Engineer: Which surface of the target does the binder cover?

Analyst: An exposed strand near the C-terminus of an OmpA family protein from Ornithobacterium rhinotracheale, and the helix beside it. Structures and outcomes here are all computed, not measured.

Engineer: The target sequence is: MKLGGYTDNAGSQEVNQPLSNERAQTAMKTMVSLGLKKDRVSAEGYGAAHFVCATNDTPACMAQNRRVDLRVVEK

The starting 86-residue minibinder is: SNHHSKYYFIRVRDLGNGKFRIEPVGNISEKTKKRAARMQRRIAKNMKKFFEKKGFKVKIEEYKDENGNVVIDIYVSDEEDAKRLQ

Backbone model:
């Protein structure tokens, strides 16, 4: 499982990259602490990228971009 | 690039006011929907335990959307314990 953290487009990538990484790391720690195997999880932040709502023009749109996406590998 | 293991995405969104939504991303097969649902339930269970350890009250609702995808909504609320979140 890979976790990807994302931000909206507010702020610079210099600010957003660490924020998104923290979001992904926190999600990973939560999953591991509650039983997901640590060696089967990795986490990375991508900052303001891969927008769900590309315009970032309303608070609701921007909120859609503040998320964690989990890539799950099927065996 | 090269064909190998298949994968799918699950999205966890913070919708505000203590509500979270866990759903699969994209157009996925019925078999993958079942696999995603199992993972979504594991994620929801983990989130429930996480918030309950912090003193929150947690409600989980599971339903299917218009595309037959399992969606799990998590409501984290706390009449008295919101002050202890920090």
């Amino acid at each position: 499982m890979k976790l990807g953290g994302y931000t909206d487009n507010a702020g610079s990538q210099e600010v957003n990259q660490p924020l998104s990484n923290e979001r992904a790391q926190t999600a990973m720690k939560t999953m591991v602490s509650l039983g997901l195997k640590k060696d089967r999880v990795s986490a990375e932040g991508y900052g303001a990228a891969h927008f769900v709502c590309a315009t970032n023009d309303t608070p609701a749109c921007m909120a859609q971009n503040r998320r964690v996406d989990l890539r799950v590998v099927e065996k | 690039s090269n064909h190998h293991s298949k994968y799918y995405f699950i999205r966890v969104r913070d919708l505000g006011n203590g509500k979270f939504r866990i759903e699969p991303v994209g157009n996925i097969s019925e078999k993958t929907k079942k696999r995603a649902a199992r993972m979504q339930r594991r994620i929801a269970k983990n989130m429930k335990k996480f918030f309950e350890k912090k003193g929150f009250k947690v409600k989980i609702e599971e339903y299917k959307d218009e595309n037959g995808n399992v969606v799990i909504d998590i409501y984290v609320s706390d009449e008295e314990d919101a002050k202890r979140l920090q």

How do they meet?

Analyst: The binder's first strand pairs with the target's around Val68 to Val72, and its first helix lies over the target's Met31 and Leu34. Swaps are always in the binder, and the residues they touch are the target's.

Engineer: The first round is p.Leu15Ala, at a strand position with no steady target contact. Does it weaken the interaction?

Analyst: No, the predicted interaction tightens, and this becomes the parent sequence. Ala15 makes no steady contact either, but the binder's Arg13 now meets Gln64 and its Asp14 forms a salt bridge with Arg66. Perhaps less bulk lets the strand settle.

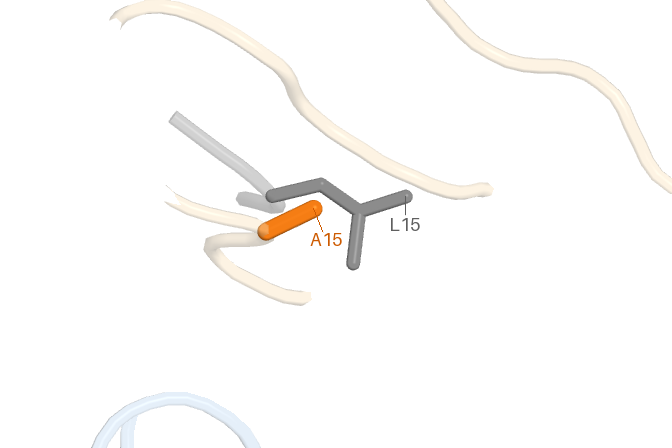
The p.Leu15Ala swap, with old side chains gray, new ones orange and target residues blue in close-ups, though none is near enough here. Only one of the repeated predictions is pictured each time, with dashes for its possible hydrogen bonds; the discussion ignores those that don't recur across predictions.

Engineer: Next come p.Arg11Gly and p.Thr32Tyr. Arg11, on the strand, touches Val52 and Arg67 and salt-bridges Asp69; helical Thr32 hydrogen-bonds to Glu74. Would they improve our hit?

Analyst: No, a large predicted setback, with no reliable placement of the binder. Glycine cannot bridge to Asp69 and tyrosine may crowd Glu74; either could be responsible.

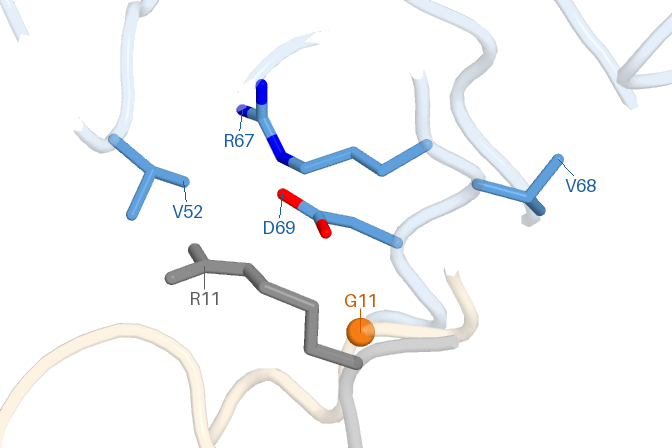
The p.Arg11Gly swap beside target Val52, Arg67 and Asp69.

Engineer: What consequence do p.Phe9Tyr, p.Asp14Glu and p.Ser77Thr have? Phe9 rests on Arg71, Asp14 binds Arg66 by backbone and charge, and loop residue Ser77 has no steady partner.

Analyst: Predicted binding becomes stronger, and all three are kept. Tyr9 stays on Arg71, and Thr77 remains free. Glu14 retains both links and adds packing on Ala63 and Arg66, so its reach may help, though its share is unknown.

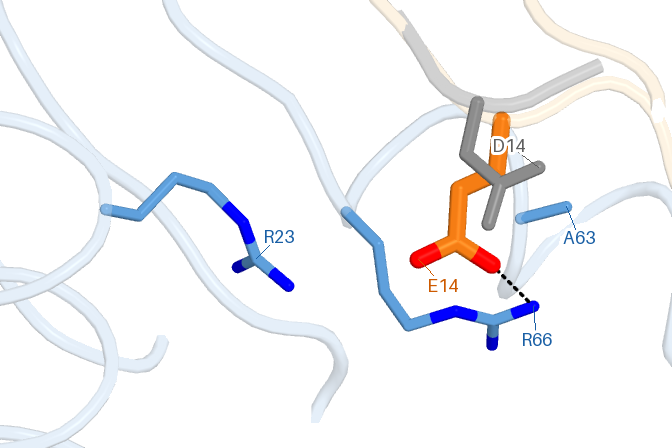
The p.Asp14Glu swap near target Arg23, Ala63 and Arg66.

Engineer: Comment on whether p.Arg11Tyr, p.Arg13His and p.Ser29His favour binding. Arg11 bridges to Asp69, Arg13 lies against Gln64 and Arg67, and Ser29, in a loop, lacks steady contact.

Analyst: They strongly disfavour it in the prediction, leaving no trustworthy complex. Replacing two long, charged side chains with rings may spoil the strand's fit.

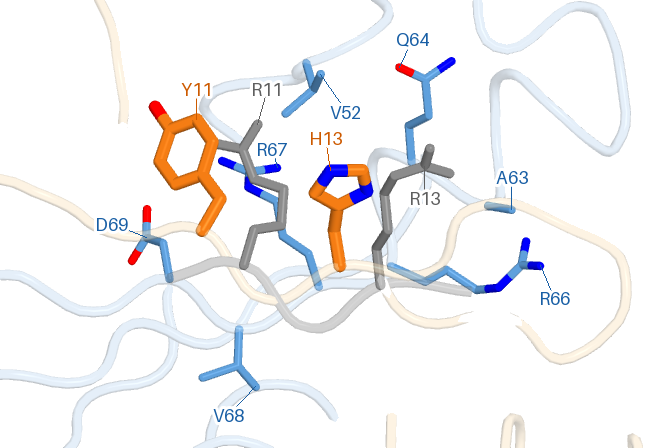
The p.Arg11Tyr and p.Arg13His swaps near target Gln64, Arg67 and Asp69.

Engineer: Say whether p.Tyr8Trp, p.Tyr9Phe and p.Arg11Lys raise binding. Tyr8 pairs with Val72 and touches Glu74, Tyr9 covers Arg71, and Arg11 holds Asp69.

Analyst: They don't; predicted binding falls sharply, and the binder's position becomes uncertain. Lysine keeps the charge but lacks arginine's forked hydrogen-bonding tip. That could matter, as could tryptophan's bulk.

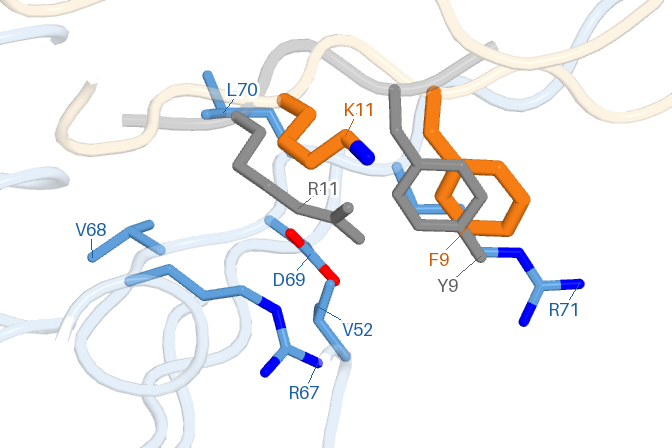
The p.Arg11Lys and p.Tyr9Phe swaps facing target Arg67, Asp69 and Arg71.

Engineer: Helical Met39 touches Met1. What does p.Met39Ile do to predicted binding?

Analyst: Nothing. Ile39 touches Val72 instead, apparently trading one hydrophobic contact for another. The parent sequence stays.

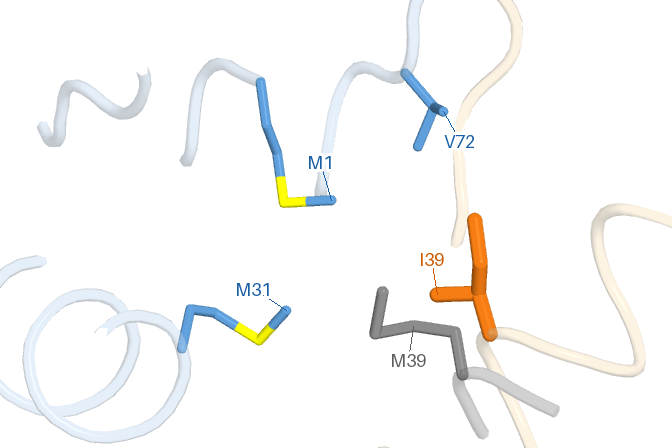
The p.Met39Ile swap among target Met1, Met31 and Val72.

Engineer: Do p.Arg13Glu, p.Glu14Met and p.Gly16Gln weaken the interaction? Arg13 contacts Gln64 and Arg67, Glu14 salt-bridges Arg66, and Gly16 has no steady partner.

Analyst: Yes, the modelled interaction weakens. Glu13 only grazes Arg66 and Arg67, and Gln16 adds no contact. Met14 keeps the backbone bond and reaches Arg23 but loses the bridge. The binder's Arg35 gains one with Glu74, seemingly too little compensation.

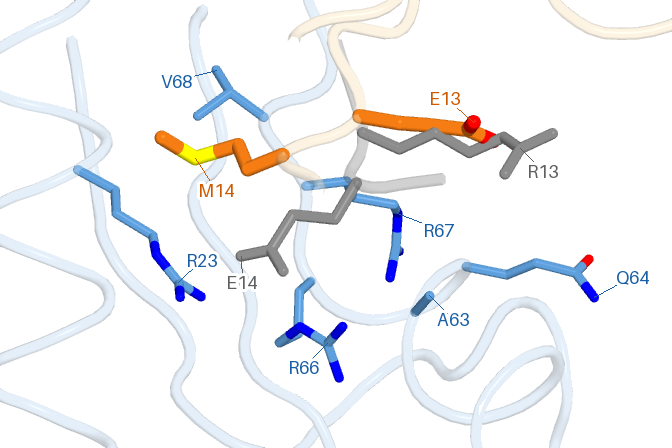
The p.Glu14Met and p.Arg13Glu swaps near target Arg23, Gln64 and Arg66.

Engineer: Would p.Glu14Ser with p.Phe51Tyr improve our hit? Glu14 touches Ala63 and bridges to Arg66; helical Phe51 makes no steady contact.

Analyst: Yes, a predicted improvement, and both are carried forward. Ser14 keeps the packing and backbone bond, with a hydrogen bond to Arg66 replacing the bridge, so charge seems dispensable there. Tyr51 stays off the target but could contribute indirectly.

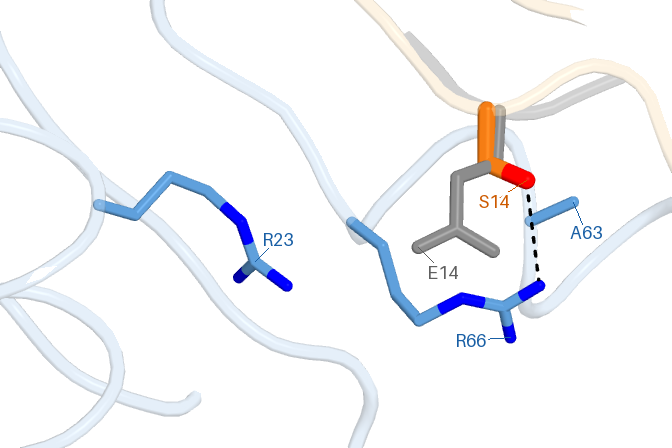
The p.Glu14Ser swap beside target Ala63 and Arg66.

Engineer: What follows from p.Asn2Met, p.Arg13Gln and p.Arg42Ser? Asn2 is in a free loop, Arg13 lies on Gln64 and Arg67, and helical Arg42 touches Leu34 and hydrogen-bonds to its backbone.

Analyst: Predicted binding becomes weaker. Met2 stays free, while Gln13 touches Arg67 and bonds to Gln64's backbone. Ser42 still meets Leu34 but loses the hydrogen bond, plausibly part of the cost.

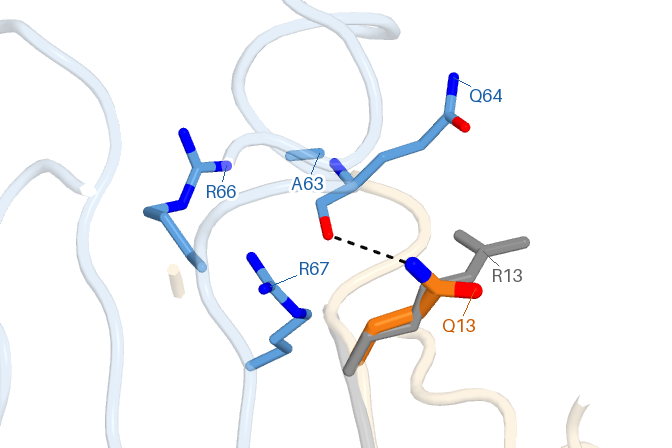
The p.Arg13Gln swap near target Gln64 and Arg67.

Engineer: Do p.Lys6Phe, p.Ile10Phe and p.Ser14Trp favour binding? Loop residue Lys6 and the strand's Ile10 and Ser14 make backbone bonds to Glu74, Leu70 and Arg66, respectively.

Analyst: They heavily disfavour predicted binding, and no convincing arrangement emerges. The added rings may keep the strands too far apart to pair.

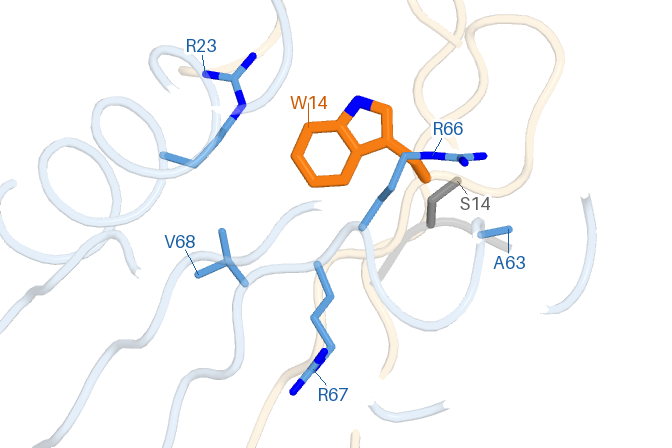
The p.Ser14Trp swap near target Arg23, Ala63 and Arg66.

Engineer: Say whether p.Tyr7Phe and p.Arg35Glu raise binding. The strand's Tyr7 lies on Arg71 and Val73; helical Arg35 just brushes Lys75.

Analyst: They don't; predicted binding is about flat, so neither is kept. Phe7 preserves both contacts, suggesting the hydroxyl matters little, and Glu35 settles against Lys75.

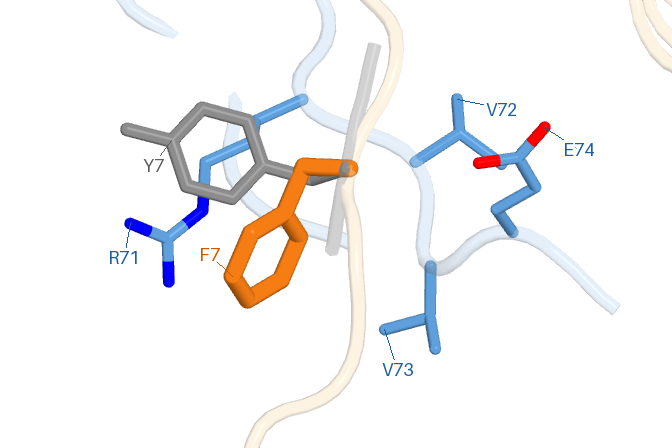
The p.Tyr7Phe swap beside target Arg71 and Val73.

Engineer: Arg11 bridges to Asp69, Ser14 bonds to Arg66, and Arg42 to Leu34. A verdict on the predicted effect of p.Arg11Asp, p.Ser14Val and p.Arg42Tyr?

Analyst: Decline. It is steep, with no dependable docking. Asp11 would face Asp69 with like charge, and Val14 lacks serine's hydroxyl, but the effects can't be separated.

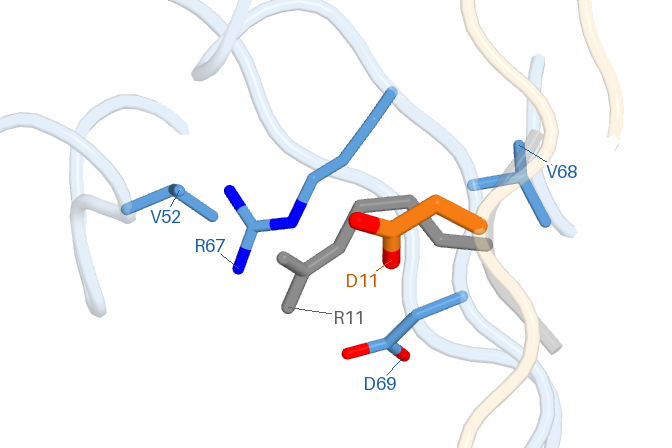
The p.Arg11Asp swap opposite target Arg67 and Asp69.

Engineer: Do p.Val12Ile and p.Val25Ile weaken the interaction? Val12 pairs with Val68 through its backbone; Val25, on the second strand, has no steady contact.

Analyst: No, the computed interaction tightens, giving a new parent sequence. Ile12 keeps the pairing and reaches Leu70, perhaps filling a hydrophobic gap, while Ile25 stays clear. The binder's Ser29 gains a backbone bond to Glu74, and its Asn46 leaves Leu34.

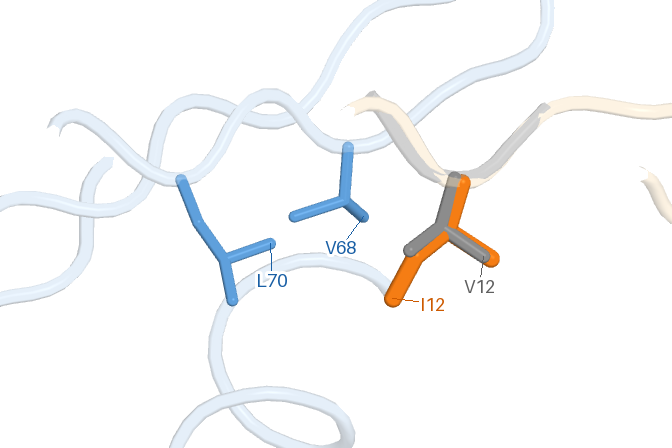
The p.Val12Ile swap beside target Val68 and Leu70.

Engineer: Would p.Arg11Gln alone improve our hit? Arg11 bridges to Asp69 but sits near the like-charged Arg67.

Analyst: No, a major predicted setback. Gln11 touches Arg67 and hydrogen-bonds to Asp69, but the bridge is gone, and the binder's Ser14 loses side-chain contact with Arg66. This isolates Arg11, whose charged tip probably anchors the strand.

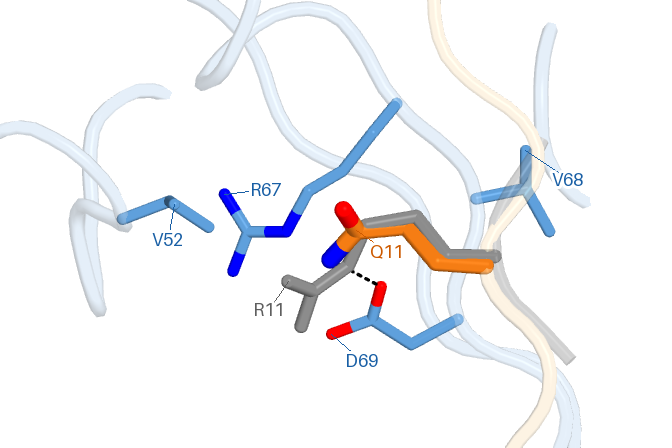
The p.Arg11Gln swap facing target Arg67 and Asp69.

Engineer: What consequence do p.Lys6Arg, p.Tyr8Arg and p.Ile12Trp have? Lys6 binds Glu74 by backbone and charge, Tyr8 pairs with Val72, and Ile12 touches Leu70.

Analyst: Predicted binding becomes much weaker. Arg6 hardly reaches Arg71, Arg8 turns to Asp69 and Arg71, and Trp12 meets Ala27 and Thr30 while still pairing with Val68. The backbone bonds to Glu74 and Val72 vanish, suggesting the strand slips.

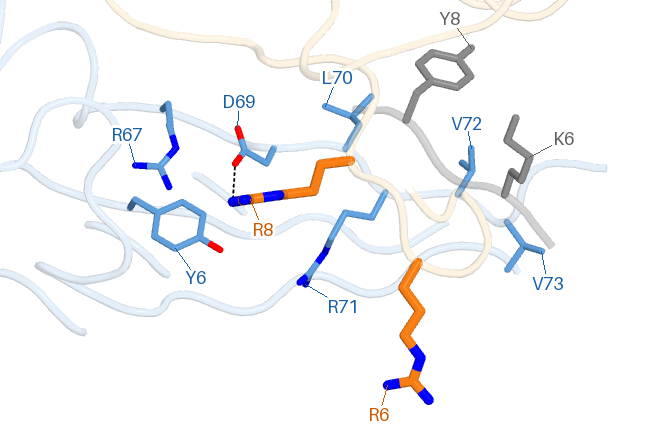
The p.Tyr8Arg and p.Lys6Arg swaps near target Asp69, Arg71, Val72 and Val73.

Engineer: Comment on p.Tyr9Met with p.Ile10Phe. Tyr9 spans Asp69, Leu70 and Arg71; Ile10 pairs with Leu70 and touches Val72.

Analyst: They strongly disfavour modelled binding. Met9 retains only Arg71. Phe10 adds packing on Leu70, but the binder's Ser29 and Thr32 lose contacts with Glu74, and its Arg42 loses the bond to Leu34. The larger ring may displace the helix.

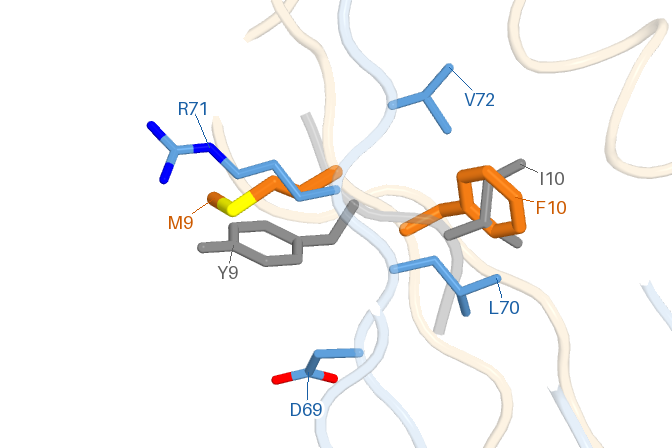
The p.Ile10Phe and p.Tyr9Met swaps along target Asp69, Leu70, Arg71 and Val72.

Engineer: Say whether p.Tyr9Asp and p.Arg42Trp raise binding. Tyr9 covers Asp69 through Arg71, and Arg42 bonds to Leu34's backbone.

Analyst: They don't; predicted binding drops greatly. Asp9 gains a salt bridge with Arg71 but loses its other contacts, and Trp42 touches Leu34 without the bond. A new charge pair apparently cannot offset those losses.

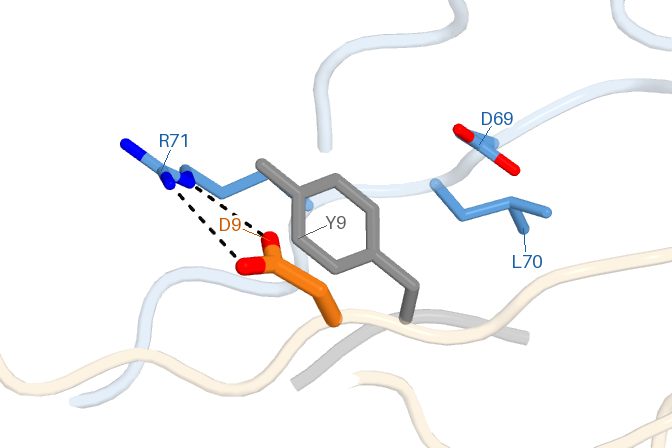
The p.Tyr9Asp swap near target Asp69, Leu70 and Arg71.

Engineer: Arg11 holds Asp69, and Thr32 bonds to Glu74. A verdict on the predicted effect of p.Arg11Trp with p.Thr32His?

Analyst: Decline. It is severe, leaving no credible bound structure. That fits the loss of the Asp69 bridge, although His32 may contribute.

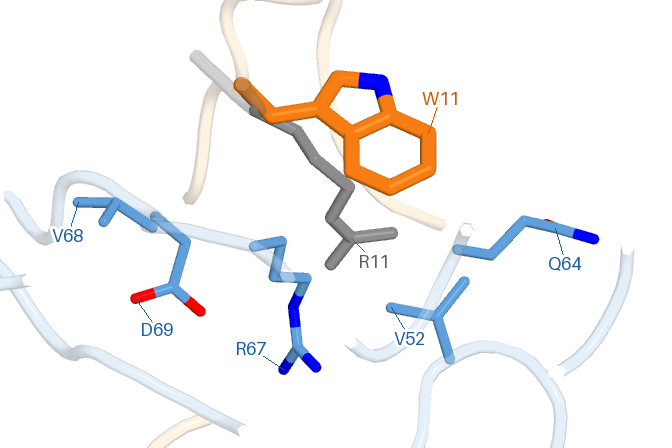
The p.Arg11Trp swap near target Val52, Arg67 and Asp69.

Engineer: Which design is best overall?

Analyst: The parent sequence from round thirteen, predicted to bind far better than the start, with a confidently modelled interface. It carries p.Phe9Tyr, p.Val12Ile, p.Asp14Ser, p.Leu15Ala, p.Val25Ile, p.Phe51Tyr and p.Ser77Thr.

Its sequence is: SNHHSKYYYIRIRSAGNGKFRIEPIGNISEKTKKRAARMQRRIAKNMKKFYEKKGFKVKIEEYKDENGNVVIDIYVTDEEDAKRLQ

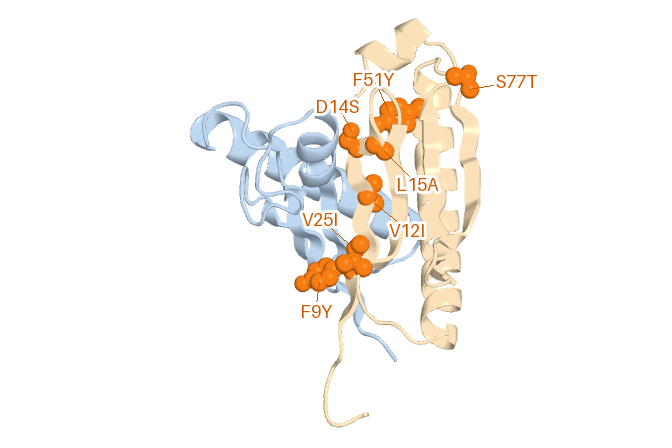
The final complex, target pale blue and binder pale orange, with side chains that differ from the start as orange spheres.

Engineer: So what does this target want from a binder?

Analyst: The predictions favour a strand whose positions 6, 8, 10, 12 and 14 pair with the target's Glu74, Val72, Leu70, Val68 and Arg66. The clearest side-chain preference is arginine at binder position 11, facing the target's Asp69. Mostly from combined swaps, they also favour aromatics at 7 to 9, isoleucines at 10 and 12, arginine at 13, a small polar residue at 14, and alanine at 15. On the binder's helix, they favour Thr32 and Arg42 for hydrogen bonds, and tolerate methionine or isoleucine at 39. They argue against replacing Arg11, putting bulky rings at 10, 12 or 14, or trading backbone pairing for a new salt bridge.